# A nanobody on the helical face of Pcc1

The surface this nanobody covers is mostly helical, lined with leucines and alanines and bordered by charged side chains. It belongs to transcription factor Pcc1 from Oxymonadida, whose sequence here may be just one domain. All structures and binding effects below come from computation, and none from measurement.

Target: MEITCDISVDTKNNEDAVILQRALSVDPDLFPQQSSRLLTTNNNQLLIHFRAISAKNLRVNVSGFMDLLALSLQALALADKMQ

Starting nanobody: QVQLVESGGGLVQAGGSLRLSCAASGRTDSIFIMGWFRQAPGKEREFVAAIGWRDGSTYYADSVKGRFTISRDNAKNTVYLQMNSLKPEDTAVYYCAAFPIVYTNGYKNLGVYWGQGTQVTVSS

Backbone model:
Amino acid sequence: MEITCDISVDTKNNEDAVILQRALSVDPDLFPQQSSRLLTTNNNQLLIHFRAISAKNLRVNVSGFMDLLALSLQALALADKMQ
Amino acid sequence: QVQLVESGGGLVQAGGSLRLSCAASGRTDSIFIMGWFRQAPGKEREFVAAIGWRDGSTYYADSVKGRFTISRDNAKNTVYLQMNSLKPEDTAVYYCAAFPIVYTNGYKNLGVYWGQGTQVTVSS
């Protein structure tokens, strides 16, 4: 049985959605049979589809991703401030 | 490319202190965020602390607030994690991470780079 979660993140513009999709897709799923994620974009949205074999594996994968996303967004915000 | 090397890990008794260092090399002028994550055996990697490389802003996981302090030395391209009041649950491999932004053909690109990790073991 597979448990899924879909998250949509609104970004400032399409460029940021694409930047995040590329950068965060490089971090591979270490245990793809237990959990995985797929990132896509739609206009100024980053879309993340999570798959997991259990609620615990789902929560852990989502939490780890959200930590990386938060720091990535902060880096983009700081870069925009400097330009 | 950015390369990250952690140091300062070791074995310490509960209640003790350690200071971790992470030296960055390569395209360090493009780094905007540096931080620390940790991974205990059998667990996923979790966020510990981060610092805005240029503005000095700091962020901490709730589990370490008040005990850990992140700081930077921009002249040495190094970030530090001062860990006080250590607990056995702080035992993990600690990884340094960097978030550079590079402009290529007028488009910005975000990178995420990791060090190889340094072991911290807190005995009870």

Numbering runs sequentially along each chain and follows no antibody scheme. Each trial alters the working design, the best nanobody so far.

## CDR3 against the helices

Trial 1. What does K108R do in CDR3?

Result: Predicted binding is reduced. The binder's Lys108 forms salt bridges with target Asp16 and Asp80 and lies against Glu15, Ile19 and Leu76. Arginine keeps these partners and adds a salt bridge to Glu15, while both side chains sit near the like charge of target Lys12. The contacts do not explain the decline, and lysine stays.

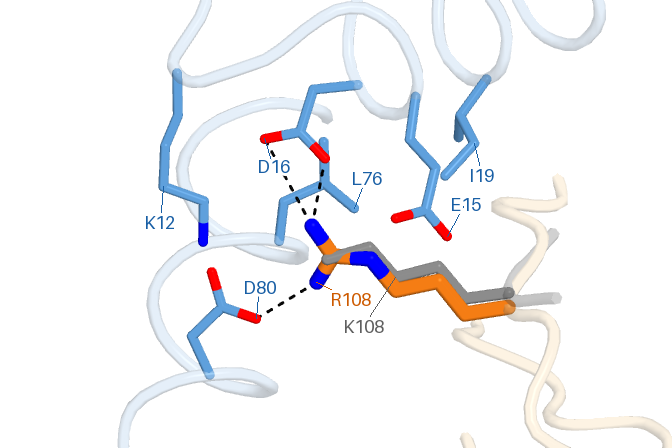
K108R near target Lys12, Glu15, Asp16, Ile19, Leu76 and Asp80, with the old side chain gray, the new one orange and target residues blue. The close-ups each come from a single predicted structure, whose polar contacts are dashed; some don't hold up in repeat predictions, and the text doesn't count them.

Trial 2. How does L110I, a swap between isomers in CDR3, fare?

Result: The variant is predicted to bind far worse. Leucine rests on target Ala23 and Ser72, but with isoleucine the nanobody cannot be placed reliably. Isoleucine branches at the beta carbon, next to the backbone, which may fit this spot poorly.

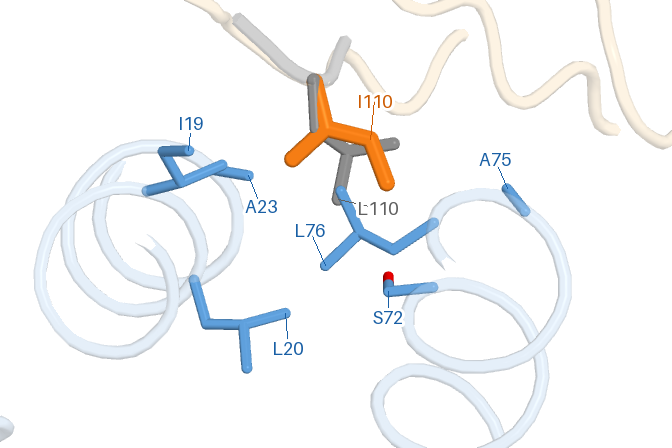
L110I among target Ile19, Leu20, Ala23, Ser72 and Leu76.

Trial 3. What follows from adding a hydroxyl in CDR3 with F99Y?

Result: Predicted affinity falls sharply. Phe99 sits against target Leu71 and Ser72, whereas the tyrosine variant has no dependable binding mode. The hydroxyl probably lacks room or a partner, and burying an unpaired polar group is costly.

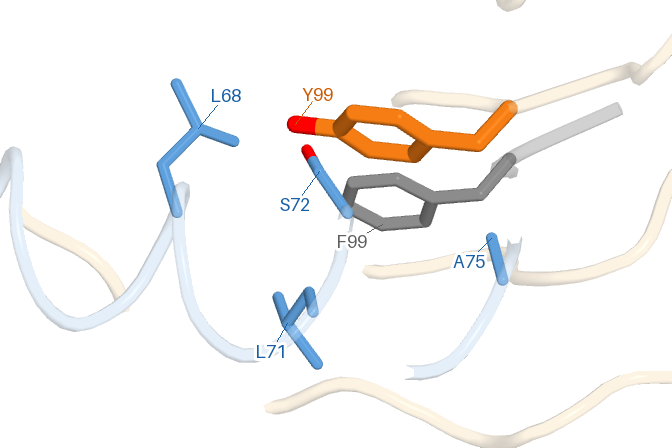
F99Y beside target Leu68, Leu71, Ser72 and Ala75.

Trial 4. What about one more carbon in CDR3, through V112I?

Result: Predicted binding is improved. Valine only grazes target Ser72, while isoleucine reaches Ala23, plausibly filling a small nonpolar gap. Framework Glu44 also gains contact with target Phe31. V112I joins the working design.

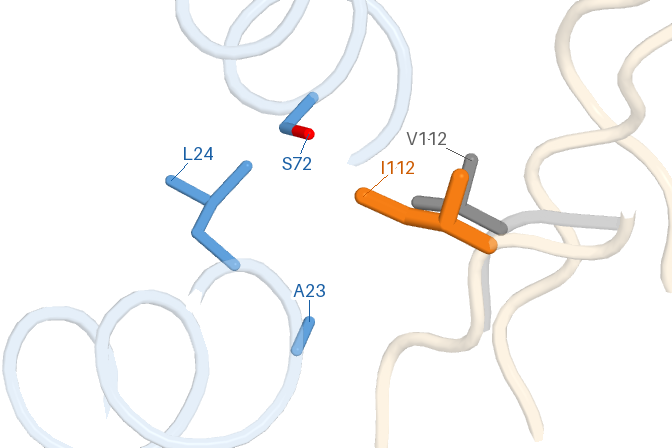
V112I near target Ala23, Leu24 and Ser72.

## The patch around target Ala75

Trial 5. How do F32L/I33P/D55E, in CDR1 and CDR2, act together?

Result: They are predicted to diminish binding greatly. In the working design, Phe32 covers target Ala75, Leu78, Ala79 and Met82, Ile33 meets Leu71, Gln74, Ala75 and Leu78, and Asp55 touches Leu78. The variant finds no trustworthy placement. Losing the ring or constraining the backbone with proline could disrupt this patch, but no single change can be blamed.

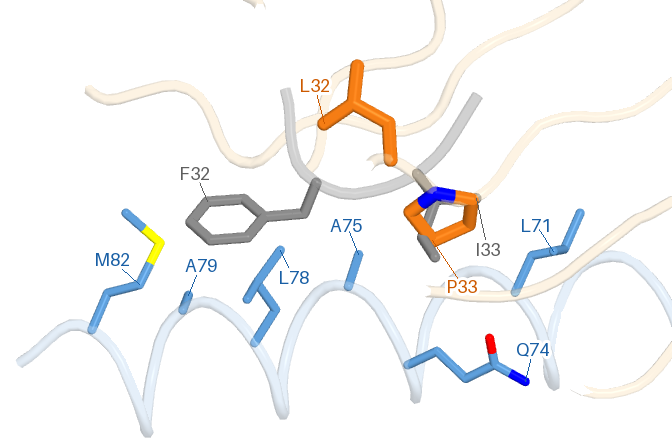
F32L and I33P with target Leu71, Gln74, Ala75, Leu78, Ala79 and Met82.

Trial 6. What happens when I101E puts a charge into CDR3?

Result: Predicted affinity falls steeply. Ile101 nestles against target Ala75, Leu76 and Ala79, and with glutamate the modelled complex becomes uncertain. A carboxylate would likely shed water here without gaining a partner, and target Asp80 could repel it.

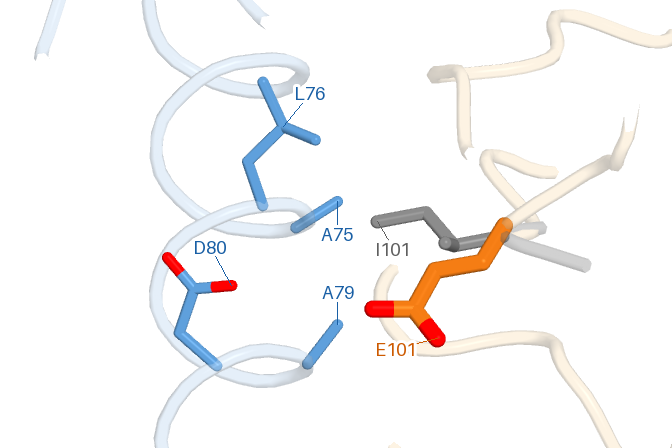
I101E, laid onto the earlier design's pose, near target Ala75, Leu76, Ala79 and Asp80.

Trial 7. And what does I101V do at the same position?

Result: It is predicted to boost binding. Valine keeps the same nonpolar partners, and the binder's Tyr103 now touches target Ala79 and hydrogen-bonds to the backbone of Ala79 and Asp80. The smaller side chain may let the loop settle closer. I101V is carried forward.

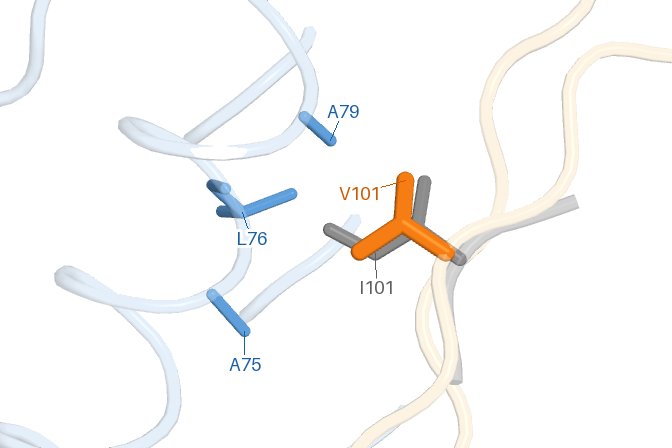
I101V against target Ala75, Leu76 and Ala79.

## The rim and the flanking loops

Trial 8. What comes of removing a CDR3 side chain with N105G?

Result: Predicted binding is essentially unchanged. Neither residue makes lasting contact with the target. Framework Arg45 loses its salt bridge to target Asp27, apparently at little cost. The working design keeps Asn105.

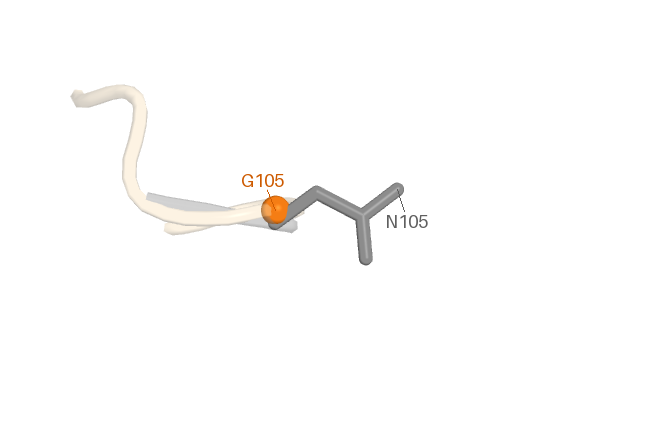
N105G, with no target residue close enough to draw.

Trial 9. How do R54I/D55E/L110F, in CDR2 and CDR3, compare?

Result: Predicted affinity holds about level. Ile54 touches target Met82 as arginine did, and Glu55 leans more fully on Leu78. Phe110 adds target Leu20 and Leu76 to leucine's current partners, Ile19, Ala23 and Ser72. Meanwhile the binder's Tyr103 loses its hydrogen bond to the backbone of target Ala79, so gains and losses may cancel. These changes are set aside.

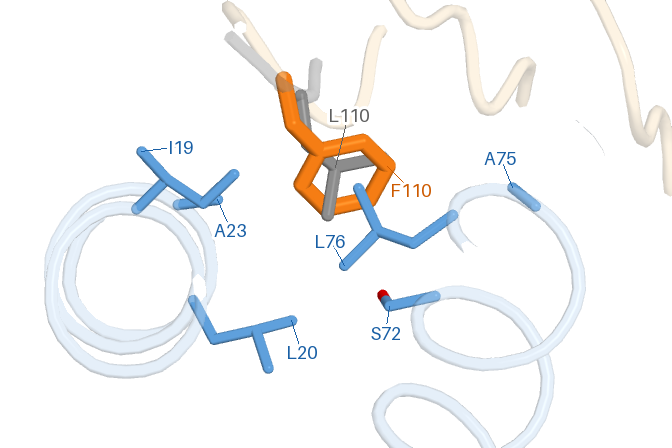
L110F among target Ile19, Leu20, Ala23, Ser72 and Leu76.

Trial 10. What is the effect of D29S/V101I/K108R, in CDR1 and CDR3?

Result: Predicted binding is reduced. Position 29 stays clear of the target. Ile101 keeps valine's partners, but the binder's Tyr103 loses its hold on target Ala79 and Asp80. Arg108 retains the salt bridges to target Asp16 and Asp80, yet leaves Glu15 and Leu76 and approaches Lys12. This agrees with trials 1 and 7, though the share of each change is unknown.

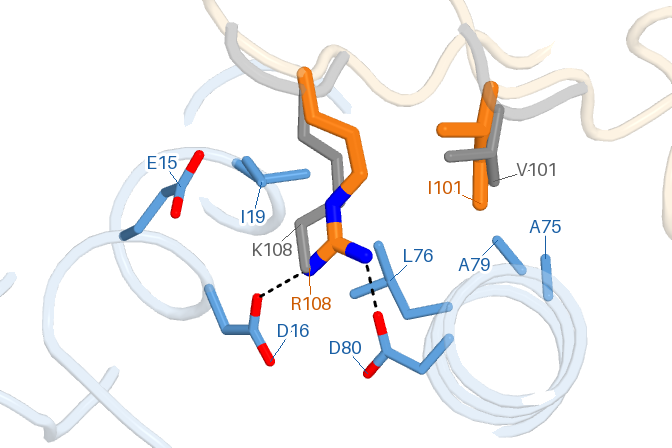
V101I and K108R with target Glu15, Asp16, Ile19, Leu76, Ala79 and Asp80.

Trial 11. What do F32V/D55W/I112N, one in each CDR, bring?

Result: The nanobody is predicted to bind much worse. Val32 keeps target Ala75 and Leu78 but gives up Ala79 and Met82, while Trp55 reaches Leu78 and Met82. Asn112 trades nonpolar contact with target Ala23 for a hydrogen bond to its backbone. Elsewhere, binder Phe37, Arg45 and Phe99 part from target Leu68, Asp27 and Ser72, respectively. The combination seems to loosen the interface broadly.

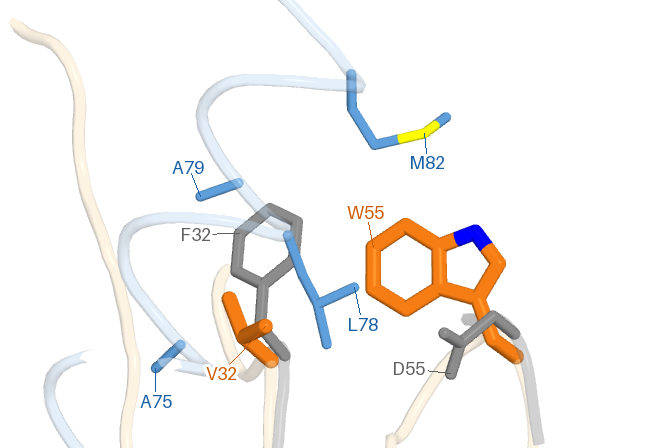
F32V and D55W near target Ala75, Leu78, Ala79 and Met82.

Trial 12. How does the nanobody take S57R/G106D/L110V, in CDR2 and CDR3?

Result: Predicted binding is greatly reduced. Beforehand, Ser57 has no regular partner, Gly106 skims target Glu15, and Leu110 rests on Ile19, Ala23 and Ser72. Afterward, no reliable arrangement emerges. Valine is beta-branched like the isoleucine of trial 2, but an aspartate near target Glu15 could also be responsible.

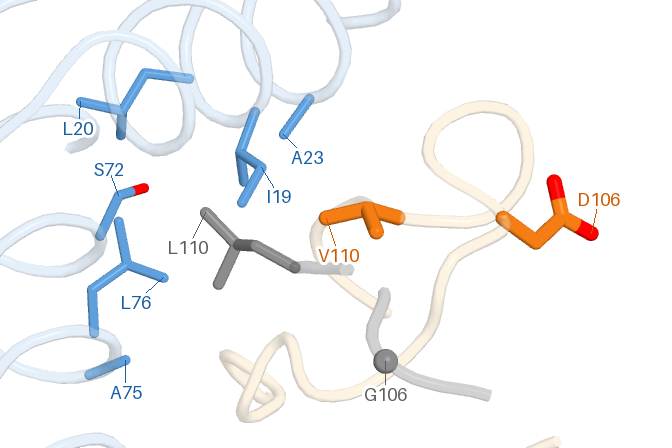
L110V and G106D, laid onto the earlier design's pose, with target Ile19, Leu20, Ala23, Ser72 and Leu76.

Trial 13. Where do F32Y/T104V/N109L, in CDR1 and CDR3, lead?

Result: Predicted affinity falls a long way. Tyr32 keeps target Leu78, Ala79 and Met82 but loses Ala75. Position 104 remains off the target, and Leu109 cannot make asparagine's hydrogen bond to target Arg22. Either loss might matter, and this trial cannot separate them.

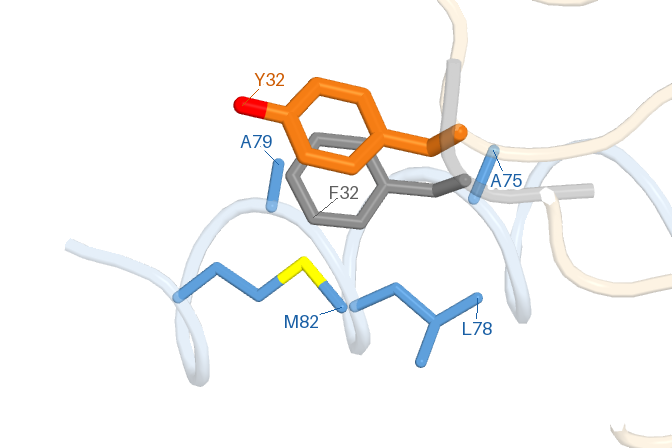
F32Y beside target Ala75, Leu78, Ala79 and Met82.

Trial 14. What does N109Y do on its own in CDR3?

Result: Predicted binding is about unchanged. Tyrosine also gives up the hydrogen bond to target Arg22 and merely brushes Ile19. That bond therefore looks dispensable, which casts suspicion on F32Y in trial 13 without proving it responsible. Asn109 stays.

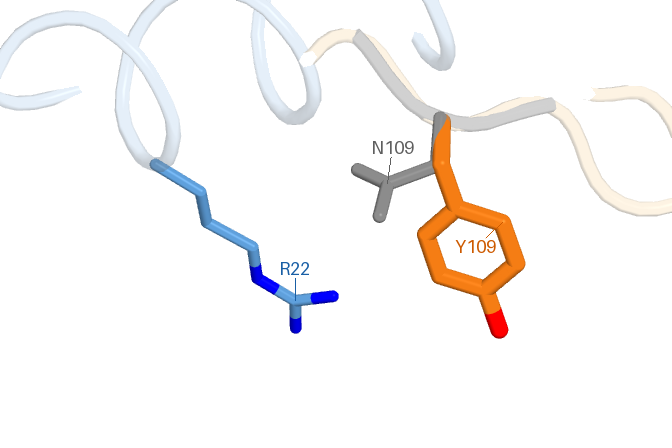
N109Y near target Arg22.

## The surface from target Leu78 to Gln83

Trial 15. How do G52N/R54I/P100V, in CDR2 and CDR3, turn out?

Result: Predicted affinity rises. Asn52 settles against target Leu78, which glycine hardly reached, and Ile54 touches Leu78 as well as arginine's partner, Met82. Position 100 stays off the target. Framework Glu44 gains a hydrogen bond to target Ser35, while the binder's Tyr103 loses one to the backbone of target Asp80. Fuller cover of Leu78 is a plausible cause, but the credit belongs to the set, especially as R54I also appeared in the neutral trial 9. All three changes enter the working design.

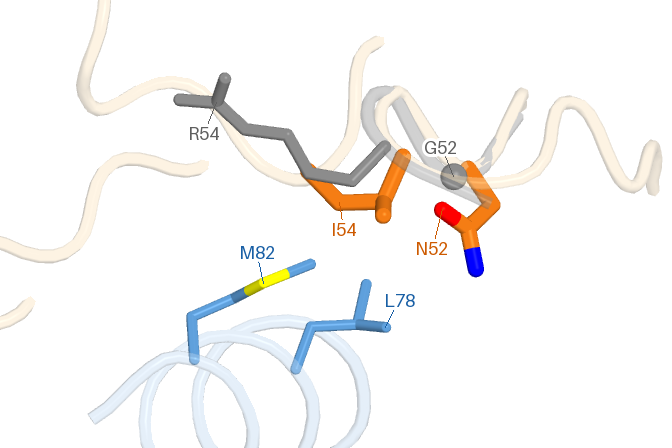
G52N and R54I with target Leu78 and Met82.

Trial 16. What happens when Y103T replaces a CDR3 ring?

Result: The variant is predicted to bind about as well. Tyr103 lies against target Ala79 and Gln83 and still has a hydrogen bond to Asp80, whereas threonine only just reaches Gln83. The binder's Lys108 also slips off target Glu15. These edge contacts seem to add little in this design, which keeps its tyrosine.

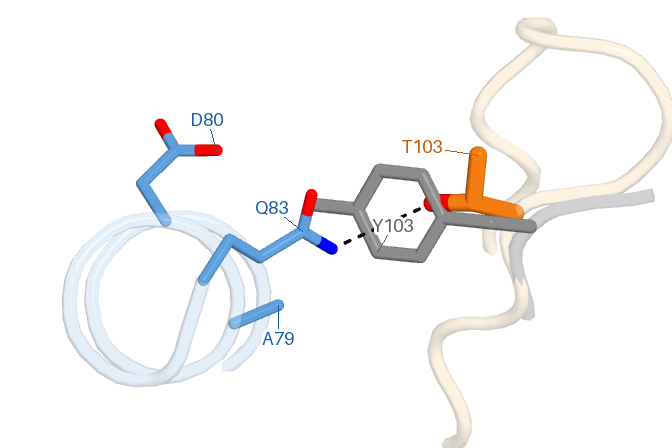
Y103T near target Ala79, Asp80 and Gln83.

## The whole interface

The best design is the one from trial 15, carrying G52N/R54I/P100V/I101V/V112I. It is predicted to bind far better than the starting nanobody, with a confidently modelled interface.

Final nanobody: QVQLVESGGGLVQAGGSLRLSCAASGRTDSIFIMGWFRQAPGKEREFVAAINWIDGSTYYADSVKGRFTISRDNAKNTVYLQMNSLKPEDTAVYYCAAFVVVYTNGYKNLGIYWGQGTQVTVSS

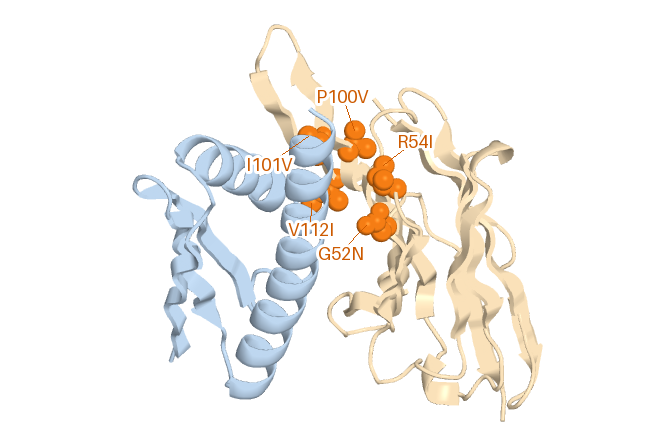
The final complex, with the target pale blue, the binder pale orange and side chains that differ from the start shown as orange spheres.

The predictions favor close nonpolar cover of the target helix from Leu68 to Met82. The binder's Phe32, Ile33, Phe99 and Val101 carry much of it, supported by framework Phe37, Phe47 and Trp114, with Asn52 and Ile54 over target Leu78. Binder position 101 does best small and nonpolar, and positions 32 and 99 are safest as phenylalanine. Around target Ala23, the predictions favor isoleucine at binder position 112 and leucine at 110, where phenylalanine is tolerated in combination. Lysine is preferred to arginine at 108, between target Asp16 and Asp80, while binder positions 103, 105 and 109 allow some freedom.

The changes to avoid, by these predictions, are a hydroxyl on the ring at 99, a negative charge at 101, beta-branching at 110 and, less certainly, replacing Phe32 or Ile33. Fit in the nonpolar center appears to matter more than extra polar contacts at the rim.